The target is a phage tail assembly protein from Rhizobium: MDAPADRSVKLQSPIRVDGAMVSELTLSVTEEGVADRLRSLRLIPGQVMTTGDWLAVITEMTGLPRSAVQALCRRDIIAAVEAALPMLPAVLDQSGAQQ

The starting nanobody, numbered sequentially along its chain, is: QVQLQESGGGLVQAGGSLRLSCAASGRPISDYVIGWYRQAPGKEREFVATILRLGATDYADSVKGRFTISRDNAKNTVYLQMNSLKPEDTAVYYCAALANLLNYLAFRAGRIVDYWGQGTQVTVSS

Here is the predicted structure of the unmutated complex.
């Protein structure tokens, strides 16, 4: 199973991260450590997610601080979630880390 | 509240193509995550493809590169373009809809679906 390609989300409402304005998110599961950190969230195929699960996933896939993710407007959170959700099954189905 | 009707199934030779349609009525199809599932005789229903409300897509590994899901909001219809068909693609294909994104992983696994279509038969002969 090939890892999902990075996905980009243009923000309707740019956010400030460490003094810089960010207007686009890049979501990745191939950046170093991201897949492992996503697996440590203990999400399983077929589960019902919480909004906290959504925020955790976006945080890990973007590399942004959690506080920056929480500053996203609701429309931008939904857009980020919709980009992220299709990337999860490949990560959650992988057993290559001999867990 | 939304009704889904599949069409476009039929008999095709291996290597051929078909396009399935899932026409929605009652509500805009863009309000839902839409997926395609299939069930071969004697097997469990399995995920094929999905398109989320903002256009993100995902595919089962077995169809990646051969099938394409798309949506035409003006026609209130989702399509599944199936190319390079193989006999193992033979199944009844079902359109499925999900309203609540919190249930996405359950939807992807086929455990939670808010609305199902009636199904359309695809038969791929060798």
């Amino acid at each position: 199973m090939d890892a999902p390609a990075d996905r980009s989300v243009k923000l309707q409402s740019p956010i400030r991260v460490d003094g810089a304005m960010v207007s686009e998110l890049t979501l990745s599961v191939t950046e170093e450590g991201v897949a492992d950190r996503l697996r440590s969230l203990r999400l399983i195929p077929g589960q019902v997610m919480t909004t906290g699960d959504w925020l955790a996933v976006i945080t890990e896939m973007t590399g942004l601080p959690r506080s920056a993710v929480q500053a996203l407007c609701r429309r931008d959170i939904i857009a980020a979630v919709e980009a992220a959700l299709p990337m999860l099954p490949a990560v959650l189905d992988q057993s290559g880390a001999q867990q | 509240q939304v009704q889904l009707q599949e069409s476009g199934g039929g008999l095709v030779q291996a290597g051929g193509s078909l396009r399935l349609s899932c026409a929605a009525s009652g509500r805009p199809i863009s309000d839902y995550v839409i997926g395609w599932y299939r069930q071969a005789p004697g097997k469990e229903r399995e995920f094929v493809a999905t398109i989320l409300r903002l256009g993100a897509t995902d595919y089962a590994d077995s169809v990646k590169g051969r099938f394409t899901i798309s949506r035409d909001n003006a026609k209130n219809t989702v399509y599944l373009q199936m190319n390079s068909l193989k006999p193992e693609d033979t199944a009844v294909y079902y359109c499925a809809a999900l309203a609540n994104l919190l249930n996405y992983l359950a939807f992807r696994a086929g455990r939670i679906v808010d609305y199902w279509g009636q199904g359309t038969q695809v038969t791929v002969s060798s």

Every structure and outcome here is a computed prediction, and none comes from an experiment.

The binder's R108, in CDR3, rests against the target's P89. Would you expect R108E to destabilise the complex? No, predicted stability stays about the same, so the starting design remains our template, the best design so far. The glutamate finds no lasting partner, and the binder shifts, losing some CDR2 contacts while its L101 and L102 reach the target's V81. These changes may offset each other.

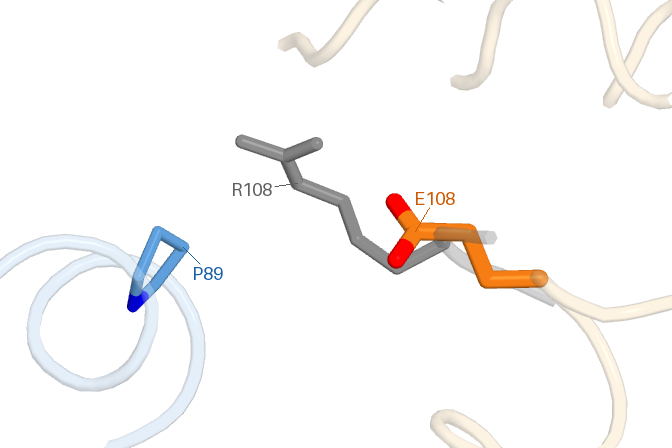
R108E is shown near P89, with the old side chain gray, the new one orange and target residues blue. In every panel, a dashed line is a polar contact in that particular model; the text goes by what most predictions agree on, which may be fewer bonds.

The binder's N103 only grazes the target's V48. What's the binding verdict on N103D? Unfavorable: predicted binding is far weaker. The variant cannot be placed reliably on the target. A negative charge may be unwelcome here, but so faint a contact does not explain the loss.

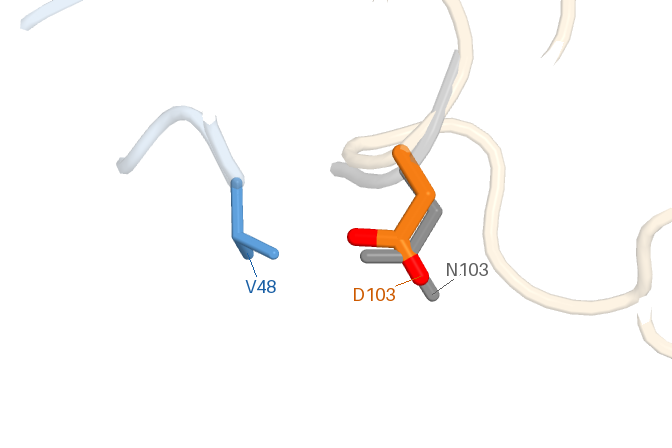
N103D is shown beside the target's V48.

In CDR2, R53 forms a salt bridge and a backbone hydrogen bond with the target's E82. What's your call on R53F: keep, cut, or indifferent? Cut; predicted binding worsens. The backbone bond survives, but the salt bridge goes and other contacts rearrange. A nonpolar ring is probably a poor neighbor for the acid at this spot.

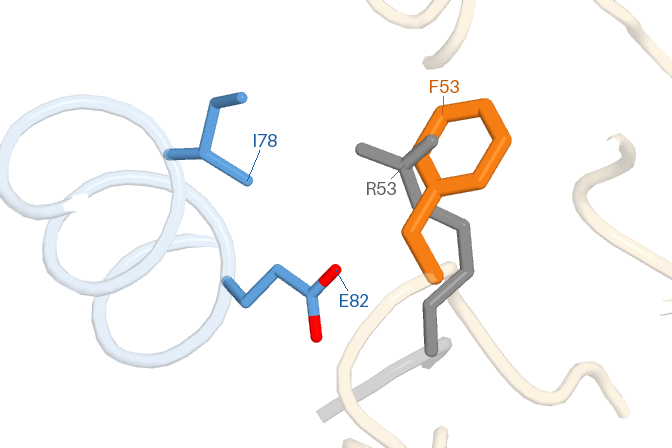
R53F is shown with the target's I78 and E82.

Does R53N, at that same partner of E82, improve binding? No, it is predicted to be roughly neutral. Asparagine hardly reaches E82, but the binder shifts so that its G55 and A56 backbones bond to that residue. The salt bridge seems replaceable when other polar contacts take over.

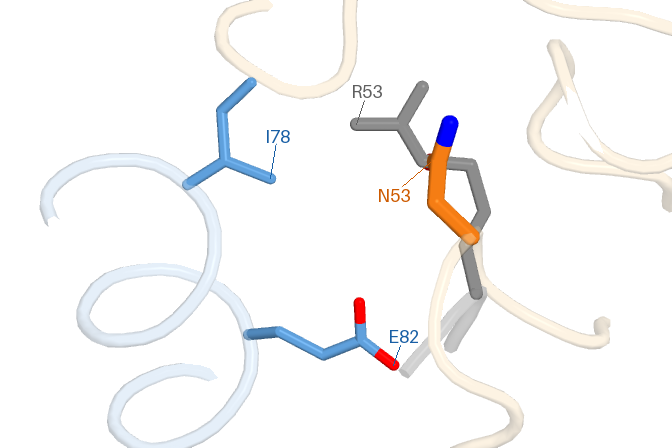
R53N is shown with the target's I78 and E82.

The binder's A106 pairs backbone to backbone with the target's Q47. Should the A106S variant bind worse than the template? Yes, it is expected to bind far worse. No dependable binding arrangement emerges. Perhaps the added hydroxyl disturbs the close approach of the two backbones.

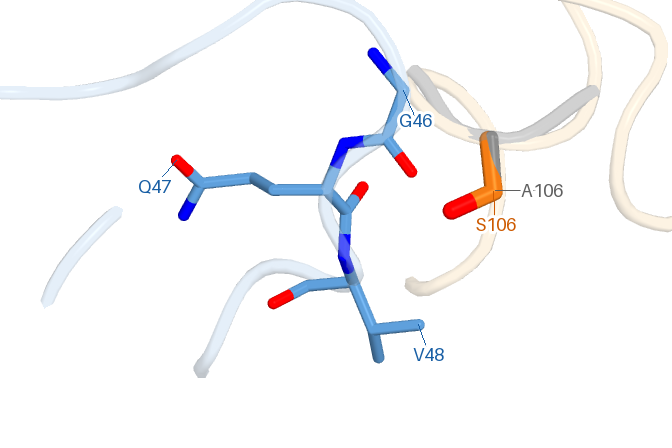
A106S, laid onto the template's pose, is shown with the target's G46, Q47 and V48.

The binder's L52 sits against the target's E82 and P86. How does L52K change affinity? It lowers predicted affinity sharply, leaving no convincing placement. Lysine beside glutamate may sound attractive, but this position probably needs nonpolar packing, and partly burying a charge is costly.

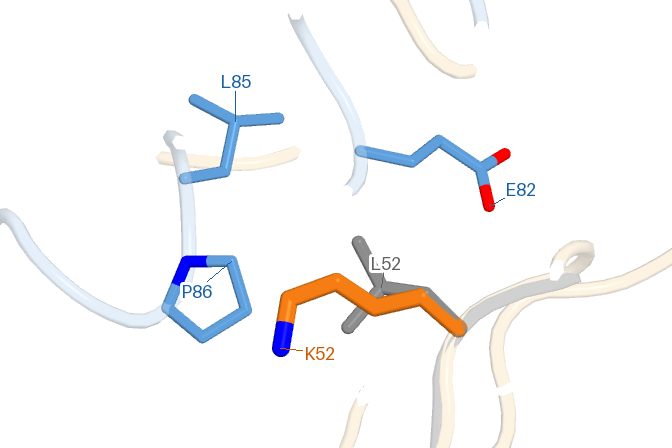
L52K, laid onto the template's pose, is shown with the target's E82, L85 and P86.

Return to A106 and its backbone bond with the target's Q47. Would you expect A106T to destabilise the complex? Yes, the modelled complex is less stable. Threonine touches the target's G46 and bonds to its backbone, while the Q47 bond disappears and the binder's L105 leaves the target's L92. The new bond appears a poor trade for the original pairing.

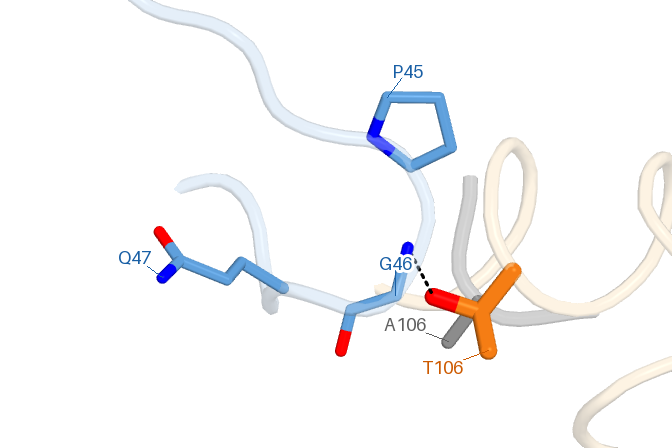
A106T is shown with the target's P45, G46 and Q47.

In CDR3, R111 just brushes the target's G46. What's the verdict on R111N? Favorable: predicted binding is stronger, and this variant becomes the template. Asparagine touches G46 just as faintly, so the contacts offer no explanation. Removing a long, charged side chain may itself help.

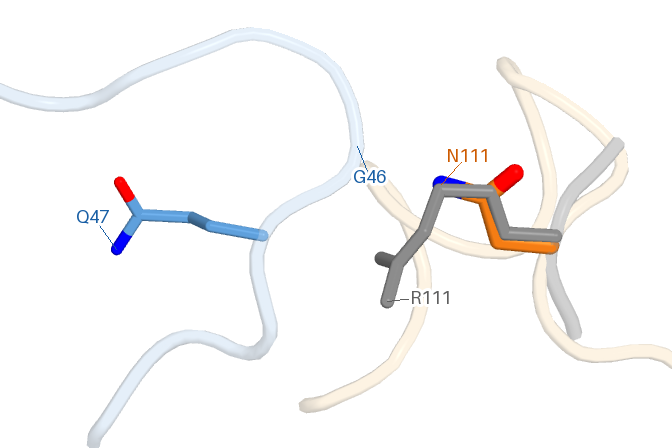
R111N is shown with the target's G46 and Q47.

In this template, R53 holds the target's E82 through a backbone hydrogen bond alone. Is R53L one to keep, one to cut, or indifferent? Cut; predicted binding worsens greatly, and the binder has no settled position. With phenylalanine also losing and asparagine tolerated, position 53 seems to prefer a polar side chain.

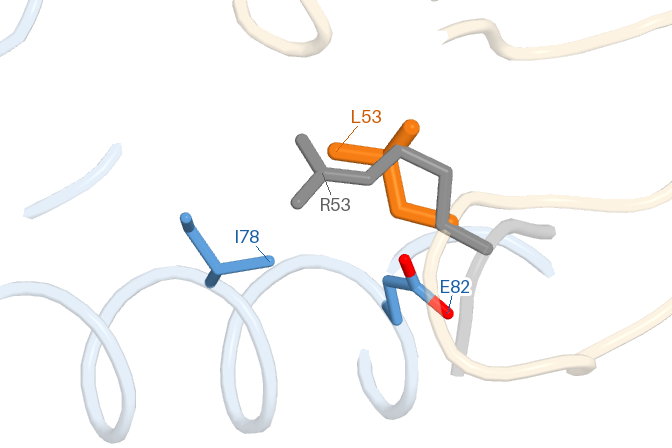
R53L is shown with the target's I78 and E82.

The binder's L105 lies against the target's Q47, M49 and L92, and its backbone bonds to that of G46. Does L105I improve binding? No, it makes predicted binding far worse. This trial yields no trustworthy pose. Isoleucine is the same size but branches closer to the backbone, where it may crowd the target's loop.

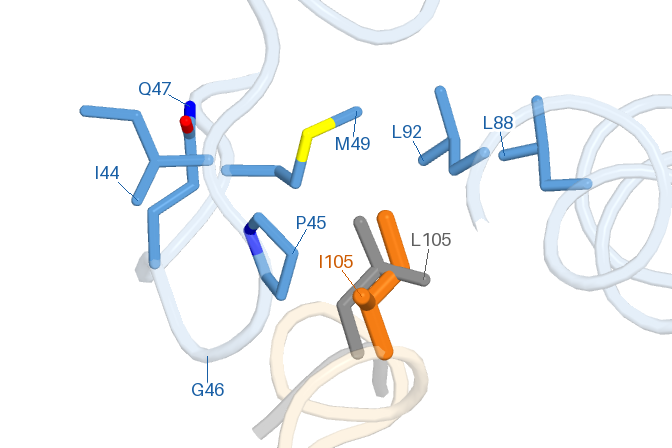
L105I is shown among target residues including G46, Q47, M49 and L92.

The template's A106 still pairs with the backbone of the target's Q47. Should A106H bind worse than the template? Yes, far worse in the prediction. Histidine bonds to the target's P45 and G46 backbones instead, and the binder's L102 also loses its backbone bond to the target's M49. The ring seems to pull the two loops out of alignment.

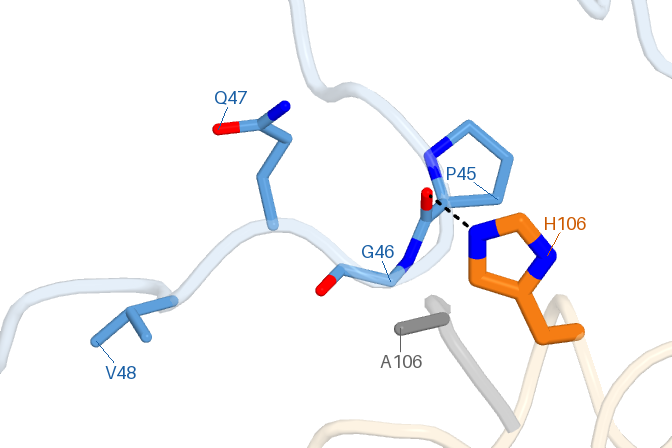
A106H is shown with the target's P45, G46, Q47 and V48.

The binder's Y104 leans on the target's L85. How does Y104F change affinity? Computed affinity falls steeply. Phenylalanine still meets L85, so the contacts do not account for this. The missing hydroxyl apparently matters, though its role is unclear.

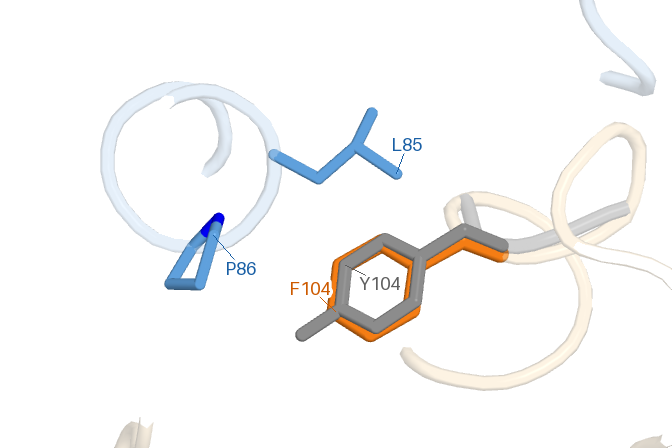
Y104F is shown with the target's L85 and P86.

In the current template, L52 touches only the target's E82. Would you expect L52F to destabilise the complex? No, the complex is predicted to be stabilised, and the substitution joins R111N in the template. The ring spans the target's E82, L85 and P86, and the binder's A56 now meets E82 too. A broader nonpolar face probably covers this helical surface better.

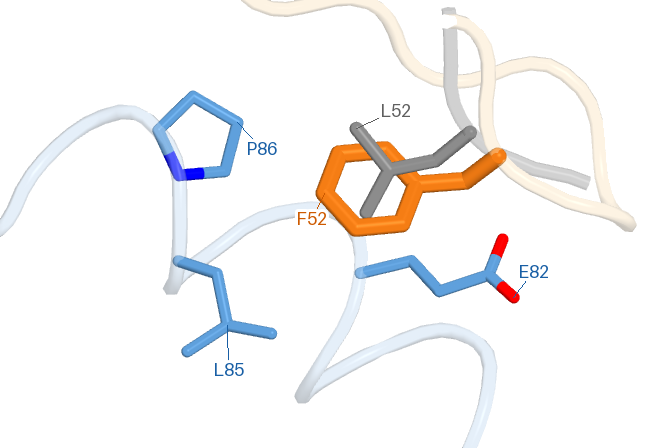
L52F is shown with the target's E82, L85 and P86.

The binder's N111 makes only glancing contact with the target's G46. What's the verdict on N111Y? Favorable: modelled binding is stronger, so the template now carries F52 and Y111. Tyrosine settles against G46. Glycine leaves its backbone accessible, which plausibly suits a flat ring.

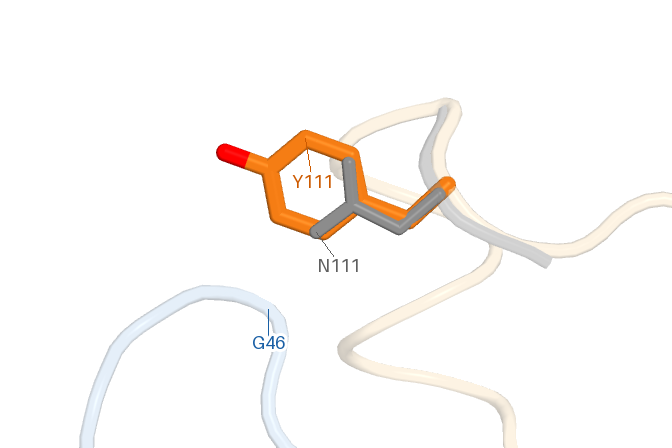
N111Y is shown beside the target's G46.

The binder's L101 nestles among the target's W54, I78, V81 and L85. What's your call on L101W? Cut; predicted binding is much worse. Tryptophan retains only I78 and V81, and the binder's L102 loses the target's T51. This hydrophobic hollow is probably too tight for the larger side chain.

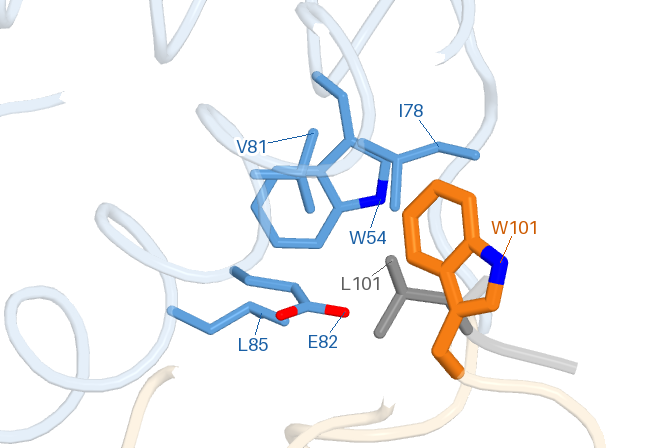
L101W is shown with the target's W54, I78, V81, E82 and L85.

The binder's A56 rests on the target's E82. Does A56K improve binding? No, it makes predicted binding worse. Lysine keeps that contact and adds the target's A83, but forms no salt bridge. Confining a flexible, charged chain may cost more than the extra contact returns.

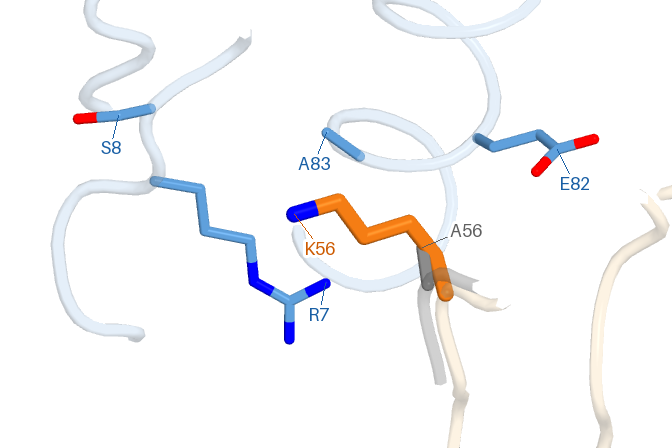
A56K is shown with the target's R7, S8, E82 and A83.

With F52 and Y111 in place, the binder's A106 retains its backbone bond to the target's Q47. Should A106S bind worse than this template? Yes, it is again expected to bind far worse. Serine bonds to the target's G46 backbone instead, and the binder's L101 and L102 lose some packing. All three replacements for alanine can form side-chain hydrogen bonds, which may compete with the Q47 pairing. Size alone is not the explanation, since threonine does less harm than serine.

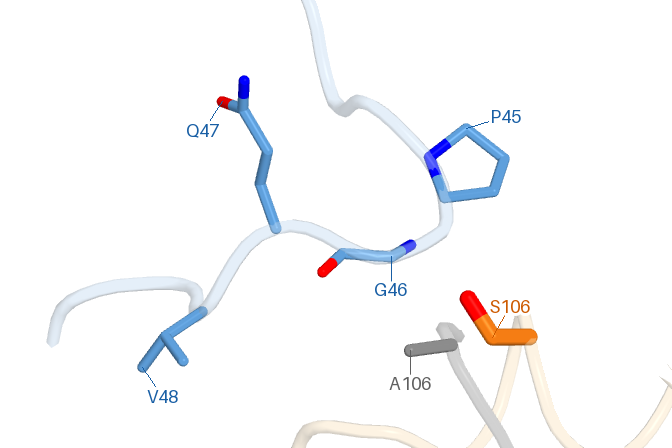
A106S is shown with the target's P45, G46, Q47 and V48.

The binder's F52 covers the target's E82, L85 and P86. How does F52R change affinity? Predicted affinity drops greatly, and no reliable complex emerges. As with lysine, a charged group probably cannot stand in for nonpolar packing here.

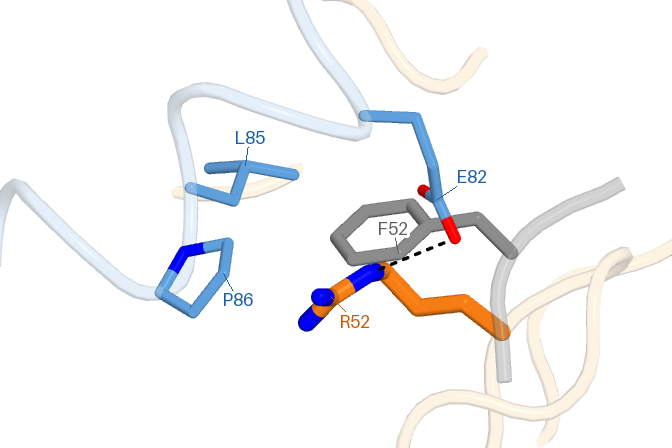
F52R is shown with the target's E82, L85 and P86.

The best design in the series is the starting nanobody with L52F+R111Y, predicted to bind far better than the start: QVQLQESGGGLVQAGGSLRLSCAASGRPISDYVIGWYRQAPGKEREFVATIFRLGATDYADSVKGRFTISRDNAKNTVYLQMNSLKPEDTAVYYCAALANLLNYLAFRAGYIVDYWGQGTQVTVSS

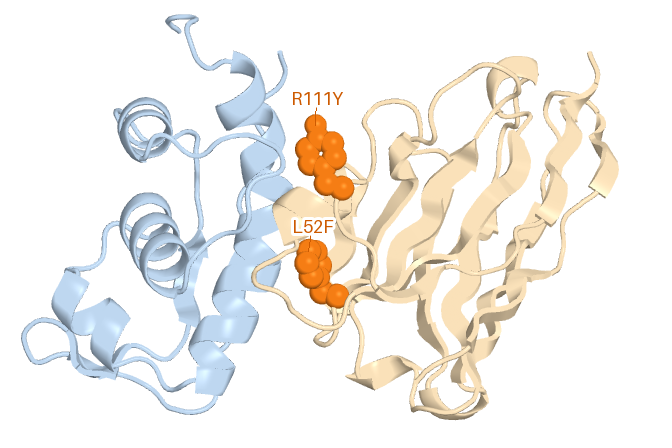
The whole final complex is shown with the target pale blue, the binder pale orange and the side chains that differ from the start as orange spheres.

So what does this target want from a binder? In CDR2, the predictions favor a broad nonpolar side chain at 52, with phenylalanine covering the target's E82, L85 and P86. They favor a polar residue at 53 and alanine over lysine at 56. The target's E82 is held by the backbones of the binder's R53 and L54, and adding positive charge nearby, at 52 or 56, is disfavored.

In CDR3, they favor leucine at 101 for the hollow around the target's W54, and leucine at 105 against its G46, Q47 and M49. The binder's L102 and A106 pair with the backbones of the target's M49 and Q47, and alanine outranks every alternative tried at 106. Tyrosine is preferred at 104, against the target's L85, and at 111, against its G46.

The predictions argue against nonpolar residues at 53, extra bulk at 101, aspartate at 103 and hydrogen-bonding side chains at 106. Along this stretch of CDR3, even substitutions as mild-looking as Y104F and L105I carry a large predicted cost.